# Mutations in a helical minibinder against a Bernardetia protein

The starting design was a 94-residue, three-helix minibinder set against the secretion system C-terminal sorting domain-containing protein from Bernardetia. All three helices met the target's hydrophobic N-terminal helix, while helices 1 and 2 also reached its strands.

Target sequence: MNISKLIFALIFTLGFTFNSFATNVNTIKDVNEFTTTFSTKINNQATANIQNNQGTVIVTLTNEQGNILQERTITSENIKYTISLESLPKGTYFLQVRGEEKSSYETYYVN

Starting binder sequence: SSKLRAKLMRVLFKLEEVAQKLEKEGQKANLLEEARVLLRILIKLFRAKIREAQDNAAEMSEEEVKEKIAFFEEVIKEAREAIRAIREERARQQ

Predicted complex (target, then binder):
Amino acid sequence: MNISKLIFALIFTLGFTFNSFATNVNTIKDVNEFTTTFSTKINNQATANIQNNQGTVIVTLTNEQGNILQERTITSENIKYTISLESLPKGTYFLQVRGEEKSSYETYYVN
Amino acid sequence: SSKLRAKLMRVLFKLEEVAQKLEKEGQKANLLEEARVLLRILIKLFRAKIREAQDNAAEMSEEEVKEKIAFFEEVIKEAREAIRAIREERARQQ
Repeated sequence: MNISKLIFALIFTLGFTFNSFATNVNTIKDVNEFTTTFSTKINNQATANIQNNQGTVIVTLTNEQGNILQERTITSENIKYTISLESLPKGTYFLQVRGEEKSSYETYYVN
Repeated sequence: SSKLRAKLMRVLFKLEEVAQKLEKEGQKANLLEEARVLLRILIKLFRAKIREAQDNAAEMSEEEVKEKIAFFEEVIKEAREAIRAIREERARQQ
């Protein structure tokens, strides 16, 4: 049983309309090649280390219901963005870093 | 609405990333759990889209509304099937 194939089939059924795949003409000229590395959870903190940011990147913390709990716009070329998980209810959380052309995320579990 | 579309796009992008990890790294328990959570969020978002289509029914043809709802229900069905497969895989790993 191949779960990735089921998910790709679902995405294909939707005709995935996410704007980054539709290729924004205004963003094709200057690709933002930023990189992101994520920390493990240390002292109930999560960190996104953003490097080589040439544009605007959005950092979001999202719970498992899809609600955005925190959102910040980053224009700094290099930054360590740290979020406290200490006061959050038990559950699964996603720390996502999103540019115009790509995104990445890390999952954090709060007990 | 534009907020619902934005949430949907983020979930779909995250799902694609998890699917790529599942393919490259294998069906690890943490990745399966992440996929399951995202699929449940996707179902909630498509239920909201069904409600939107029903609320706007007076401004669209009856046939157009039925076609949209049928498509959204097909998506929900496929997401539920994927969740079931994840649960079966998790059980088999234990």

Binder Leu15, Ala19 and Leu22 lay along target Ile3 and Ile7, and binder Phe46, Phe71 and Val75 gathered around target Leu14. All structures and binding outcomes here were computed, and none was checked by experiment. Each candidate was made by mutating the current lead, the best binder up to that point.

Candidate 1. With p.Gln20Leu + p.Lys24His, predicted binding was greatly improved. In helix 1, Gln20 had rested on target Phe8; Leu20 kept that contact and also reached target Glu101 and Lys102. His24 met target Glu101, whereas Lys24 had lacked a steady partner. The binder shifted, so that its Ser2 hydrogen-bonded to target Glu64, its Arg5 formed a salt bridge with the same residue, and its Ala6 touched target Thr92. Leucine plausibly suited the aromatic ring and the nonpolar stems of the loop side chains, although neither mutation was tested alone. Both were carried forward in the current lead.

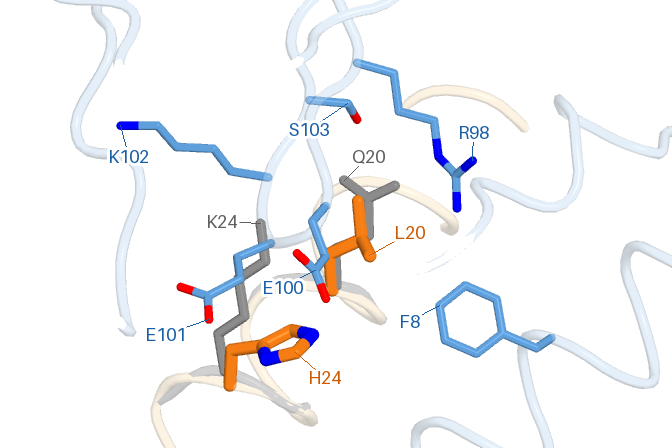
The p.Gln20Leu + p.Lys24His sites with target Phe8, Glu101 and Lys102, showing old side chains in gray, new ones in orange and target residues in blue. In every panel, a dashed line is a polar contact in that particular model; the text goes by what most predictions agree on, which may be fewer bonds.

Candidate 2. Predicted affinity was far lower with p.Leu39Gln + p.Ile86Glu. Leu39 in helix 2 had only grazed target Leu10, while Ile86 in helix 3 had leaned on target Ile3. The variant could not be placed reliably, so its contacts were unknown. Polar groups probably matched these greasy partners poorly.

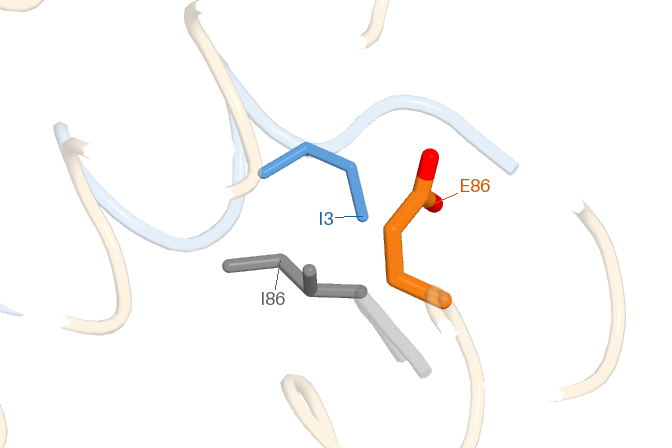
The p.Ile86Glu site beside target Ile3.

Candidate 3. The mutation p.Leu20Val was expected to reduce affinity sharply. Valine retained target Phe8 but no longer reached target Glu101 or Lys102. The binder moved, and the start of helix 1 lost its hold on target Glu64 and Thr92. Hydrophobicity alone seemed insufficient here: leucine's extra length may have been needed to span the target's helix and loop.

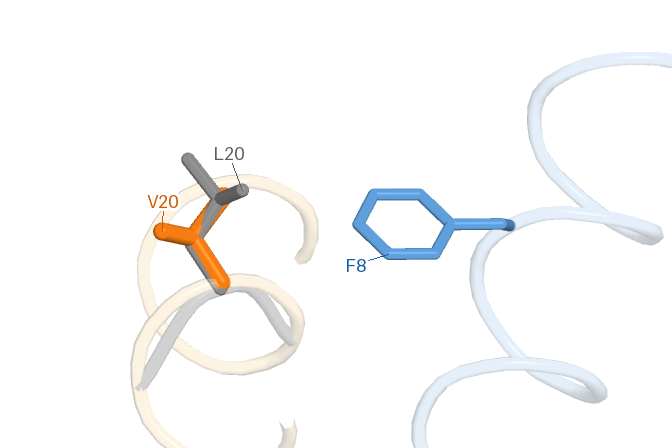
The p.Leu20Val site with target Phe8.

Candidate 4. For p.Ser2Glu, predicted binding was greatly reduced. Ser2 had hydrogen-bonded to target Glu64, but glutamate found no lasting partner, and the salt bridge from binder Arg5 disappeared as the pose changed. Repulsion between two carboxylates was a likely cause.

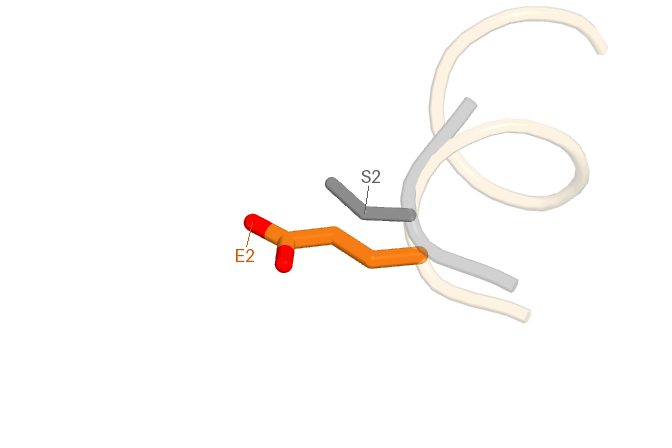
The p.Ser2Glu site, with no target residue near enough to draw.

Candidate 5. Combining p.Leu22Tyr + p.Glu88Lys gave much lower predicted affinity. Leu22 had nestled against target Ile3, whereas tyrosine only brushed target Ile3 and Ser4. Binder position 88 lost a faint contact with target Met1, and binder Gln27 lost its hydrogen bonds to the target backbone. The bulkier ring may have fitted poorly around the target's N-terminus.

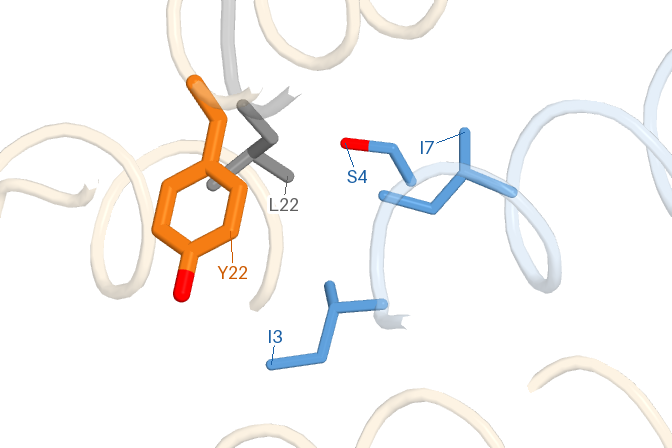
The p.Leu22Tyr site with target Ile3, Ser4 and Ile7.

Candidate 6. With p.Glu16Ser + p.Ala82Arg, predicted binding was strongly reduced. Glu16 in helix 1 had touched target Phe18, hydrogen-bonded to target Gln96 and formed a salt bridge with target Arg98. Ala82 in helix 3 had skimmed target Leu6. No dependable pose emerged for the variant. Serine lacked the reach and charge to replace glutamate, though the large arginine could also have contributed.

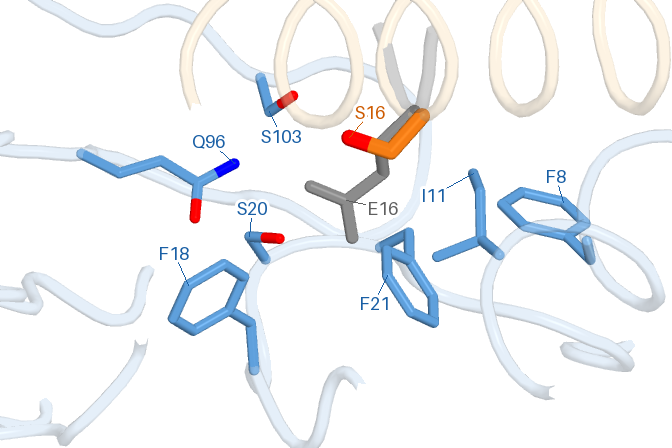
The p.Glu16Ser site with target Phe18, Phe21 and Gln96.

Candidate 7. The mutation p.Met9Lys lowered predicted affinity. Met9 in helix 1 had sat among target Phe16, Glu64, Gly66 and Phe94. Lysine instead met target Phe18 in an altered pose that lacked the bonds to target Glu64. This partly aromatic site apparently preferred an uncharged side chain, despite the nearby acid.

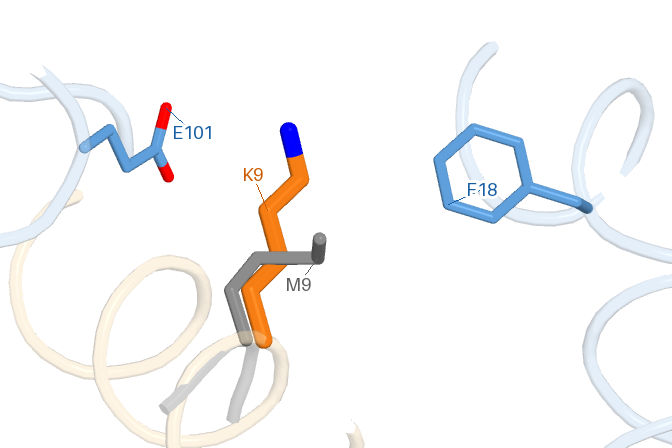
The p.Met9Lys site with target Phe18 and Glu101.

Candidate 8. The pair p.Leu20Lys + p.Leu39Met was expected to reduce affinity substantially. Met39 engaged target Ile7 and Leu10 more fully than leucine had, but Lys20 scarcely reached target Phe8 and left target Glu101 and Lys102. The binder shifted and lost its bonds to target Glu64. The resemblance to candidate 3 suggested, without proving, that losing Leu20 was responsible.

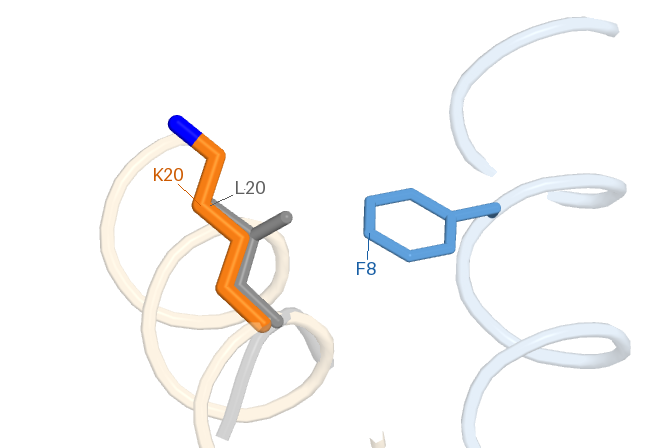
The p.Leu20Lys site beside target Phe8.

Candidate 9. Predicted affinity for p.Phe13Ile + p.Phe46Met was far lower. Phe13 in helix 1 had covered target Thr62, Phe94, Gln96 and Tyr105 on the strands; isoleucine met target Phe21 instead as the binder moved. Met46 preserved the contact with target Leu14, making the loss of the broad ring at position 13 the likelier cause.

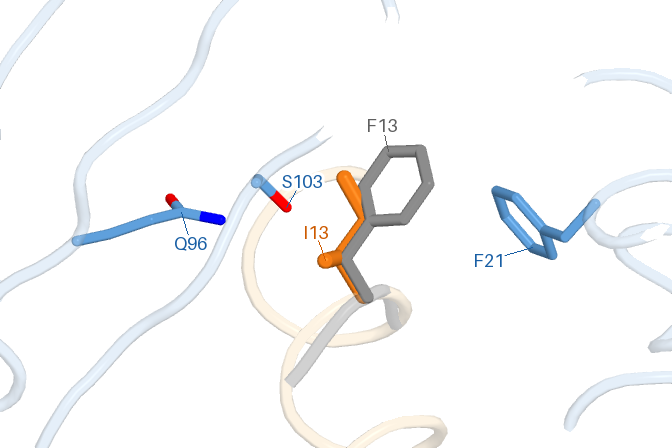
The p.Phe13Ile site with target Phe21, Gln96 and Ser103.

Candidate 10. After p.Gln27His + p.Ala85Leu, predicted binding was reduced. Gln27, in a binder loop, had hydrogen-bonded to the backbone of target Met1 and Ile3, while histidine only grazed the latter. Binder position 85 switched from target Met1 to Ile3, and binder Leu22 and Leu32 lost that isoleucine. New helix 3 contacts with target Leu6 apparently did not compensate.

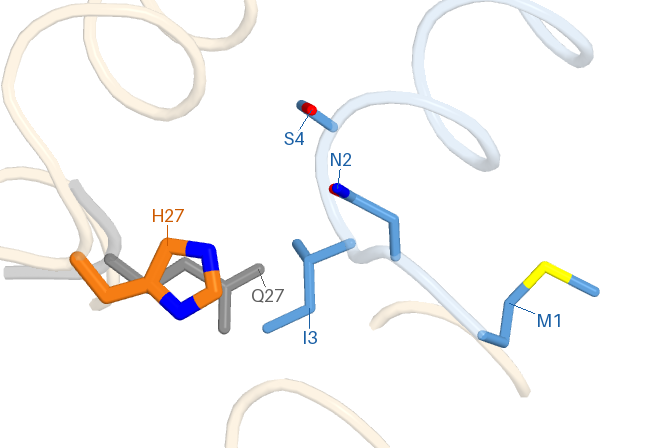
The p.Gln27His site with target Met1, Asn2, Ile3 and Ser4.

Candidate 11. With p.Arg10His + p.Glu23Lys, predicted affinity was higher. Arg10 in helix 1 had rested on target Phe94; histidine lay against target Tyr105 and hydrogen-bonded to it. Binder position 23 touched target Ser4 and Phe8 only lightly, before and after. A compact polar ring plausibly suited the aromatic strand surface, but the two mutations were not separated. This candidate became the current lead.

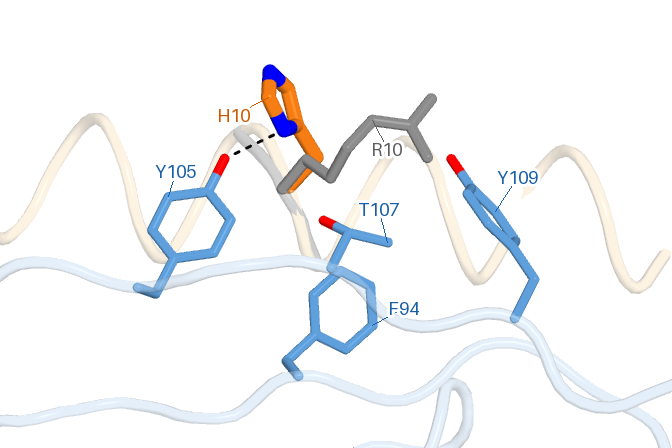
The p.Arg10His site with target Phe94, Tyr105 and Thr107.

Candidate 12. For p.Glu17Asp + p.Glu78Met, predicted binding was greatly reduced. Binder position 17 lost a marginal contact with target Ser103. Glu78 in helix 3 had hydrogen-bonded to target Thr13, whereas methionine lay against target Ala9 and Leu10 without that bond. The pose changed and the bonds to target Glu64 vanished; either mutation could have been responsible.

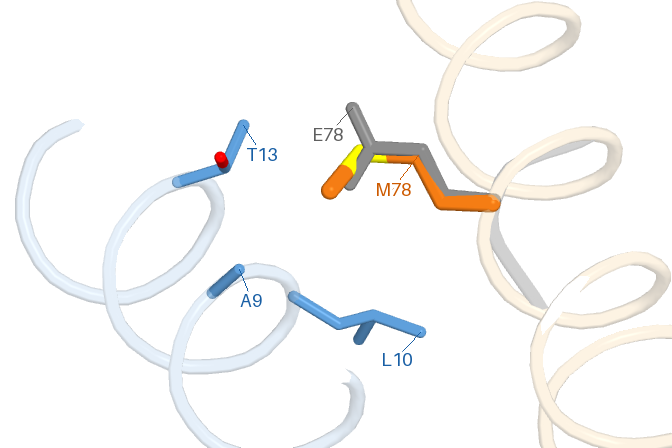
The p.Glu78Met site with target Ala9, Leu10 and Thr13.

Candidate 13. The mutation p.Ala6Val was expected to enhance affinity. Alanine had touched target Thr92, and valine reached target Glu64 as well. The larger nonpolar side chain probably filled spare room beneath helix 1, outweighing small losses such as the contact between binder Phe13 and target Thr62. Val6 joined the current lead.

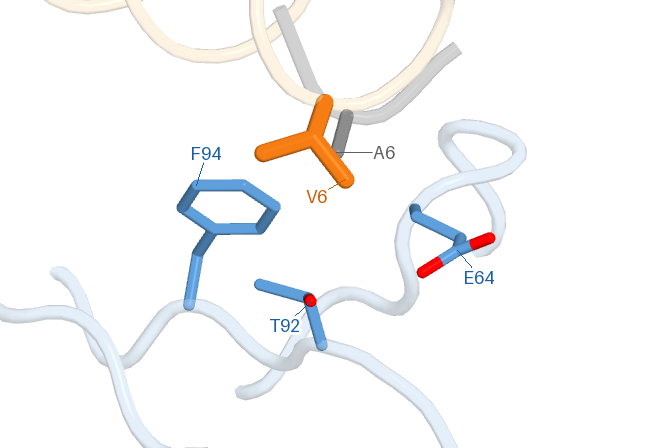
The p.Ala6Val site with target Glu64, Thr92 and Phe94.

Candidate 14. Together, p.Ser2Pro + p.Phe13Asn gave far lower predicted affinity. Proline lacked serine's hydrogen bond to target Glu64, and asparagine traded target Phe94, Gln96 and Tyr105 for a faint touch on target Ser103. The binder shifted, losing the Arg5 salt bridge and Val6 packing. Both losses echoed earlier candidates, and both may have mattered.

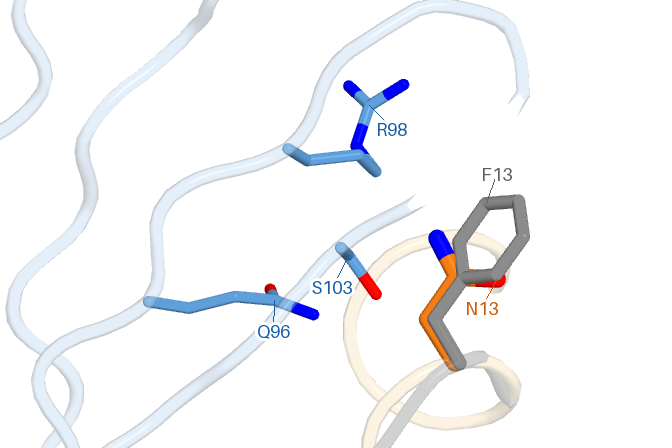
The p.Phe13Asn site with target Gln96, Arg98 and Ser103.

Candidate 15. With p.Ala19Met, predicted binding was essentially unchanged. Methionine met target Ser4, Ile7 and Phe8, just as alanine had. Binder Glu16 gained target Phe16, while binder Leu20 lost target Phe8 and binder Glu78 lost target Leu10. The extra bulk seemed tolerated without net benefit, and it was not kept.

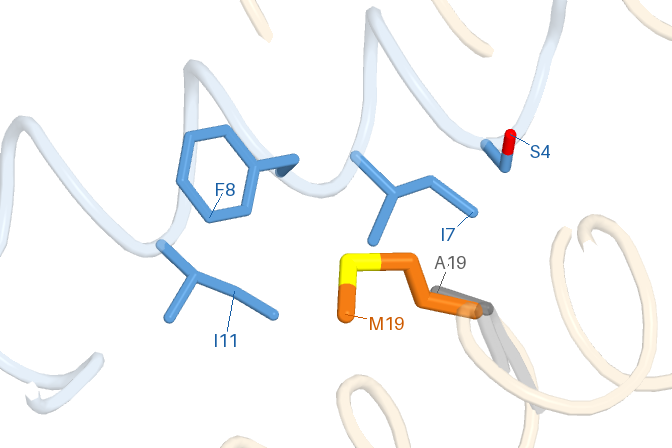
The p.Ala19Met site with target Ser4, Ile7 and Phe8.

Candidate 16. The mutation p.His24Ser left predicted affinity about the same. Serine kept the contact with target Glu101 but lost histidine's hydrogen bond to the backbone of target Glu100, suggesting that this bond added little. The current lead retained His24.

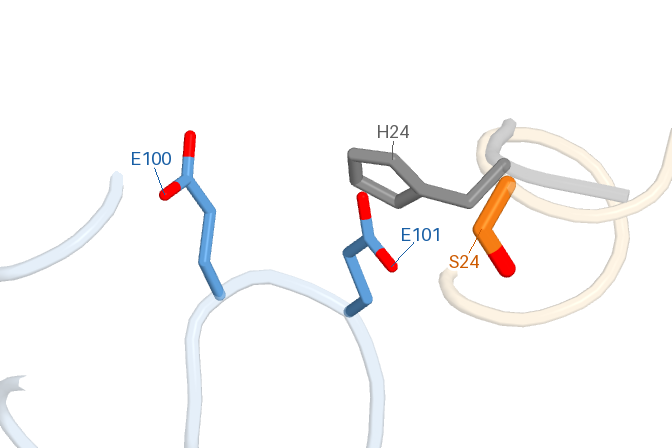
The p.His24Ser site with target Glu100 and Glu101.

Candidate 17. For p.Leu15Glu, predicted binding was severely reduced. Leu15 in helix 1 had pressed against target Ile7, and the variant's position on the target was uncertain. Burying a carboxylate against the hydrophobic helix was probably too costly.

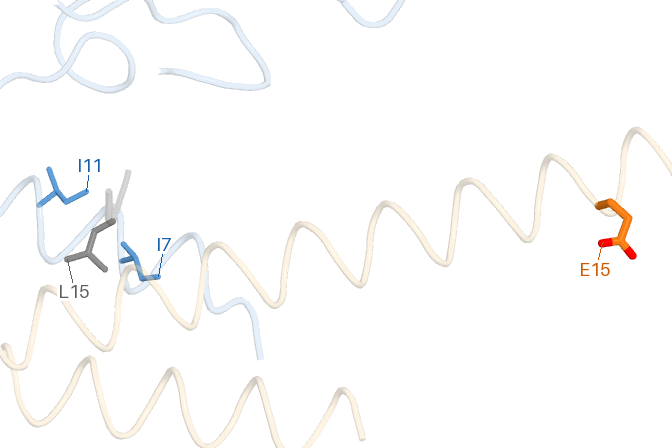
The p.Leu15Glu site with target Ile7 and Ile11.

Candidate 18. The charge reversal p.Glu17Lys was expected to reduce affinity greatly. Glutamate had only skimmed target Ser103, whereas lysine lay against target Tyr105. In the altered pose, binder His10 met target Gln96 and Arg98, and the bonds to target Glu64 were lost. Glutamate's slight contact did not explain so large an effect.

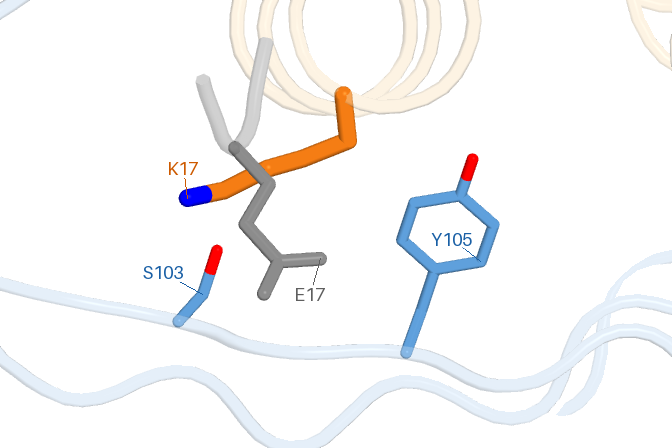
The p.Glu17Lys site with target Ser103 and Tyr105.

Candidate 19. With p.Glu88Lys alone, predicted binding was effectively unchanged. Neither side chain at this helix 3 position held a steady target contact, and the mutation was not kept. Although the current lead had changed since candidate 5, this pointed to Tyr22 as the cause of that earlier loss.

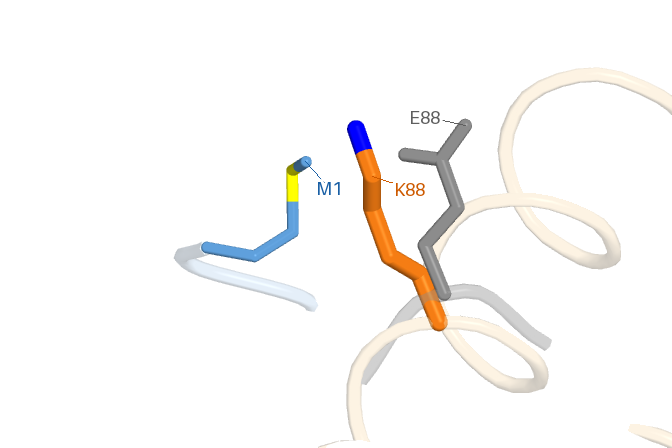
The p.Glu88Lys site with target Met1.

The best design overall was candidate 13, carrying p.Ala6Val + p.Arg10His + p.Gln20Leu + p.Glu23Lys + p.Lys24His. Its interface was modelled with confidence, and its predicted binding was greatly improved over the start.

Final binder sequence: SSKLRVKLMHVLFKLEEVALKLKHEGQKANLLEEARVLLRILIKLFRAKIREAQDNAAEMSEEEVKEKIAFFEEVIKEAREAIRAIREERARQQ

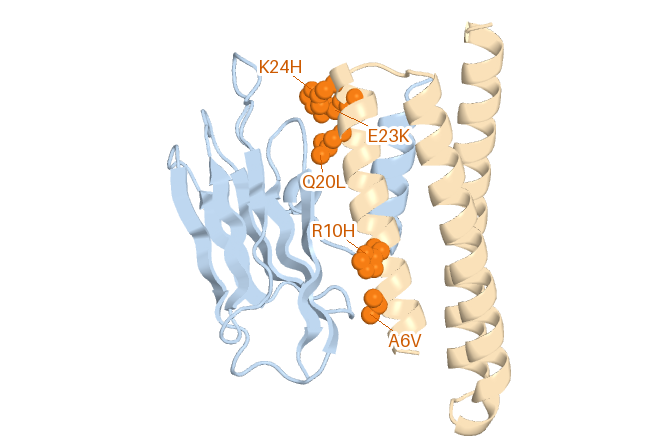
The whole final complex, with the target pale blue, the binder pale orange and side chains that differ from the start as orange spheres.

The predictions favored a binder whose helix 1 joined the target's hydrophobic helix to its strands and loops. Around target Glu64, Thr92 and Phe94, they favored a small hydrogen-bonding residue at binder position 2, a positive charge at 5, valine at 6 and an uncharged methionine at 9. Rings at binder positions 10 and 13 covered the strands, glutamate at 16 paired with target Arg98, and leucine at 20 spanned target Phe8 and the nearby loop. Along the target helix, the preferred design kept aliphatic side chains at binder positions 15, 22 and 86, with hydrogen bonds from Gln27 and Glu78, though several of these preferences rested on paired mutations.

Binder positions 19, 24 and 88 tolerated the replacements tried. The predictions disfavored charges at hydrophobic contacts, an acid facing target Glu64, a shorter side chain at binder position 20 and lysine at 17.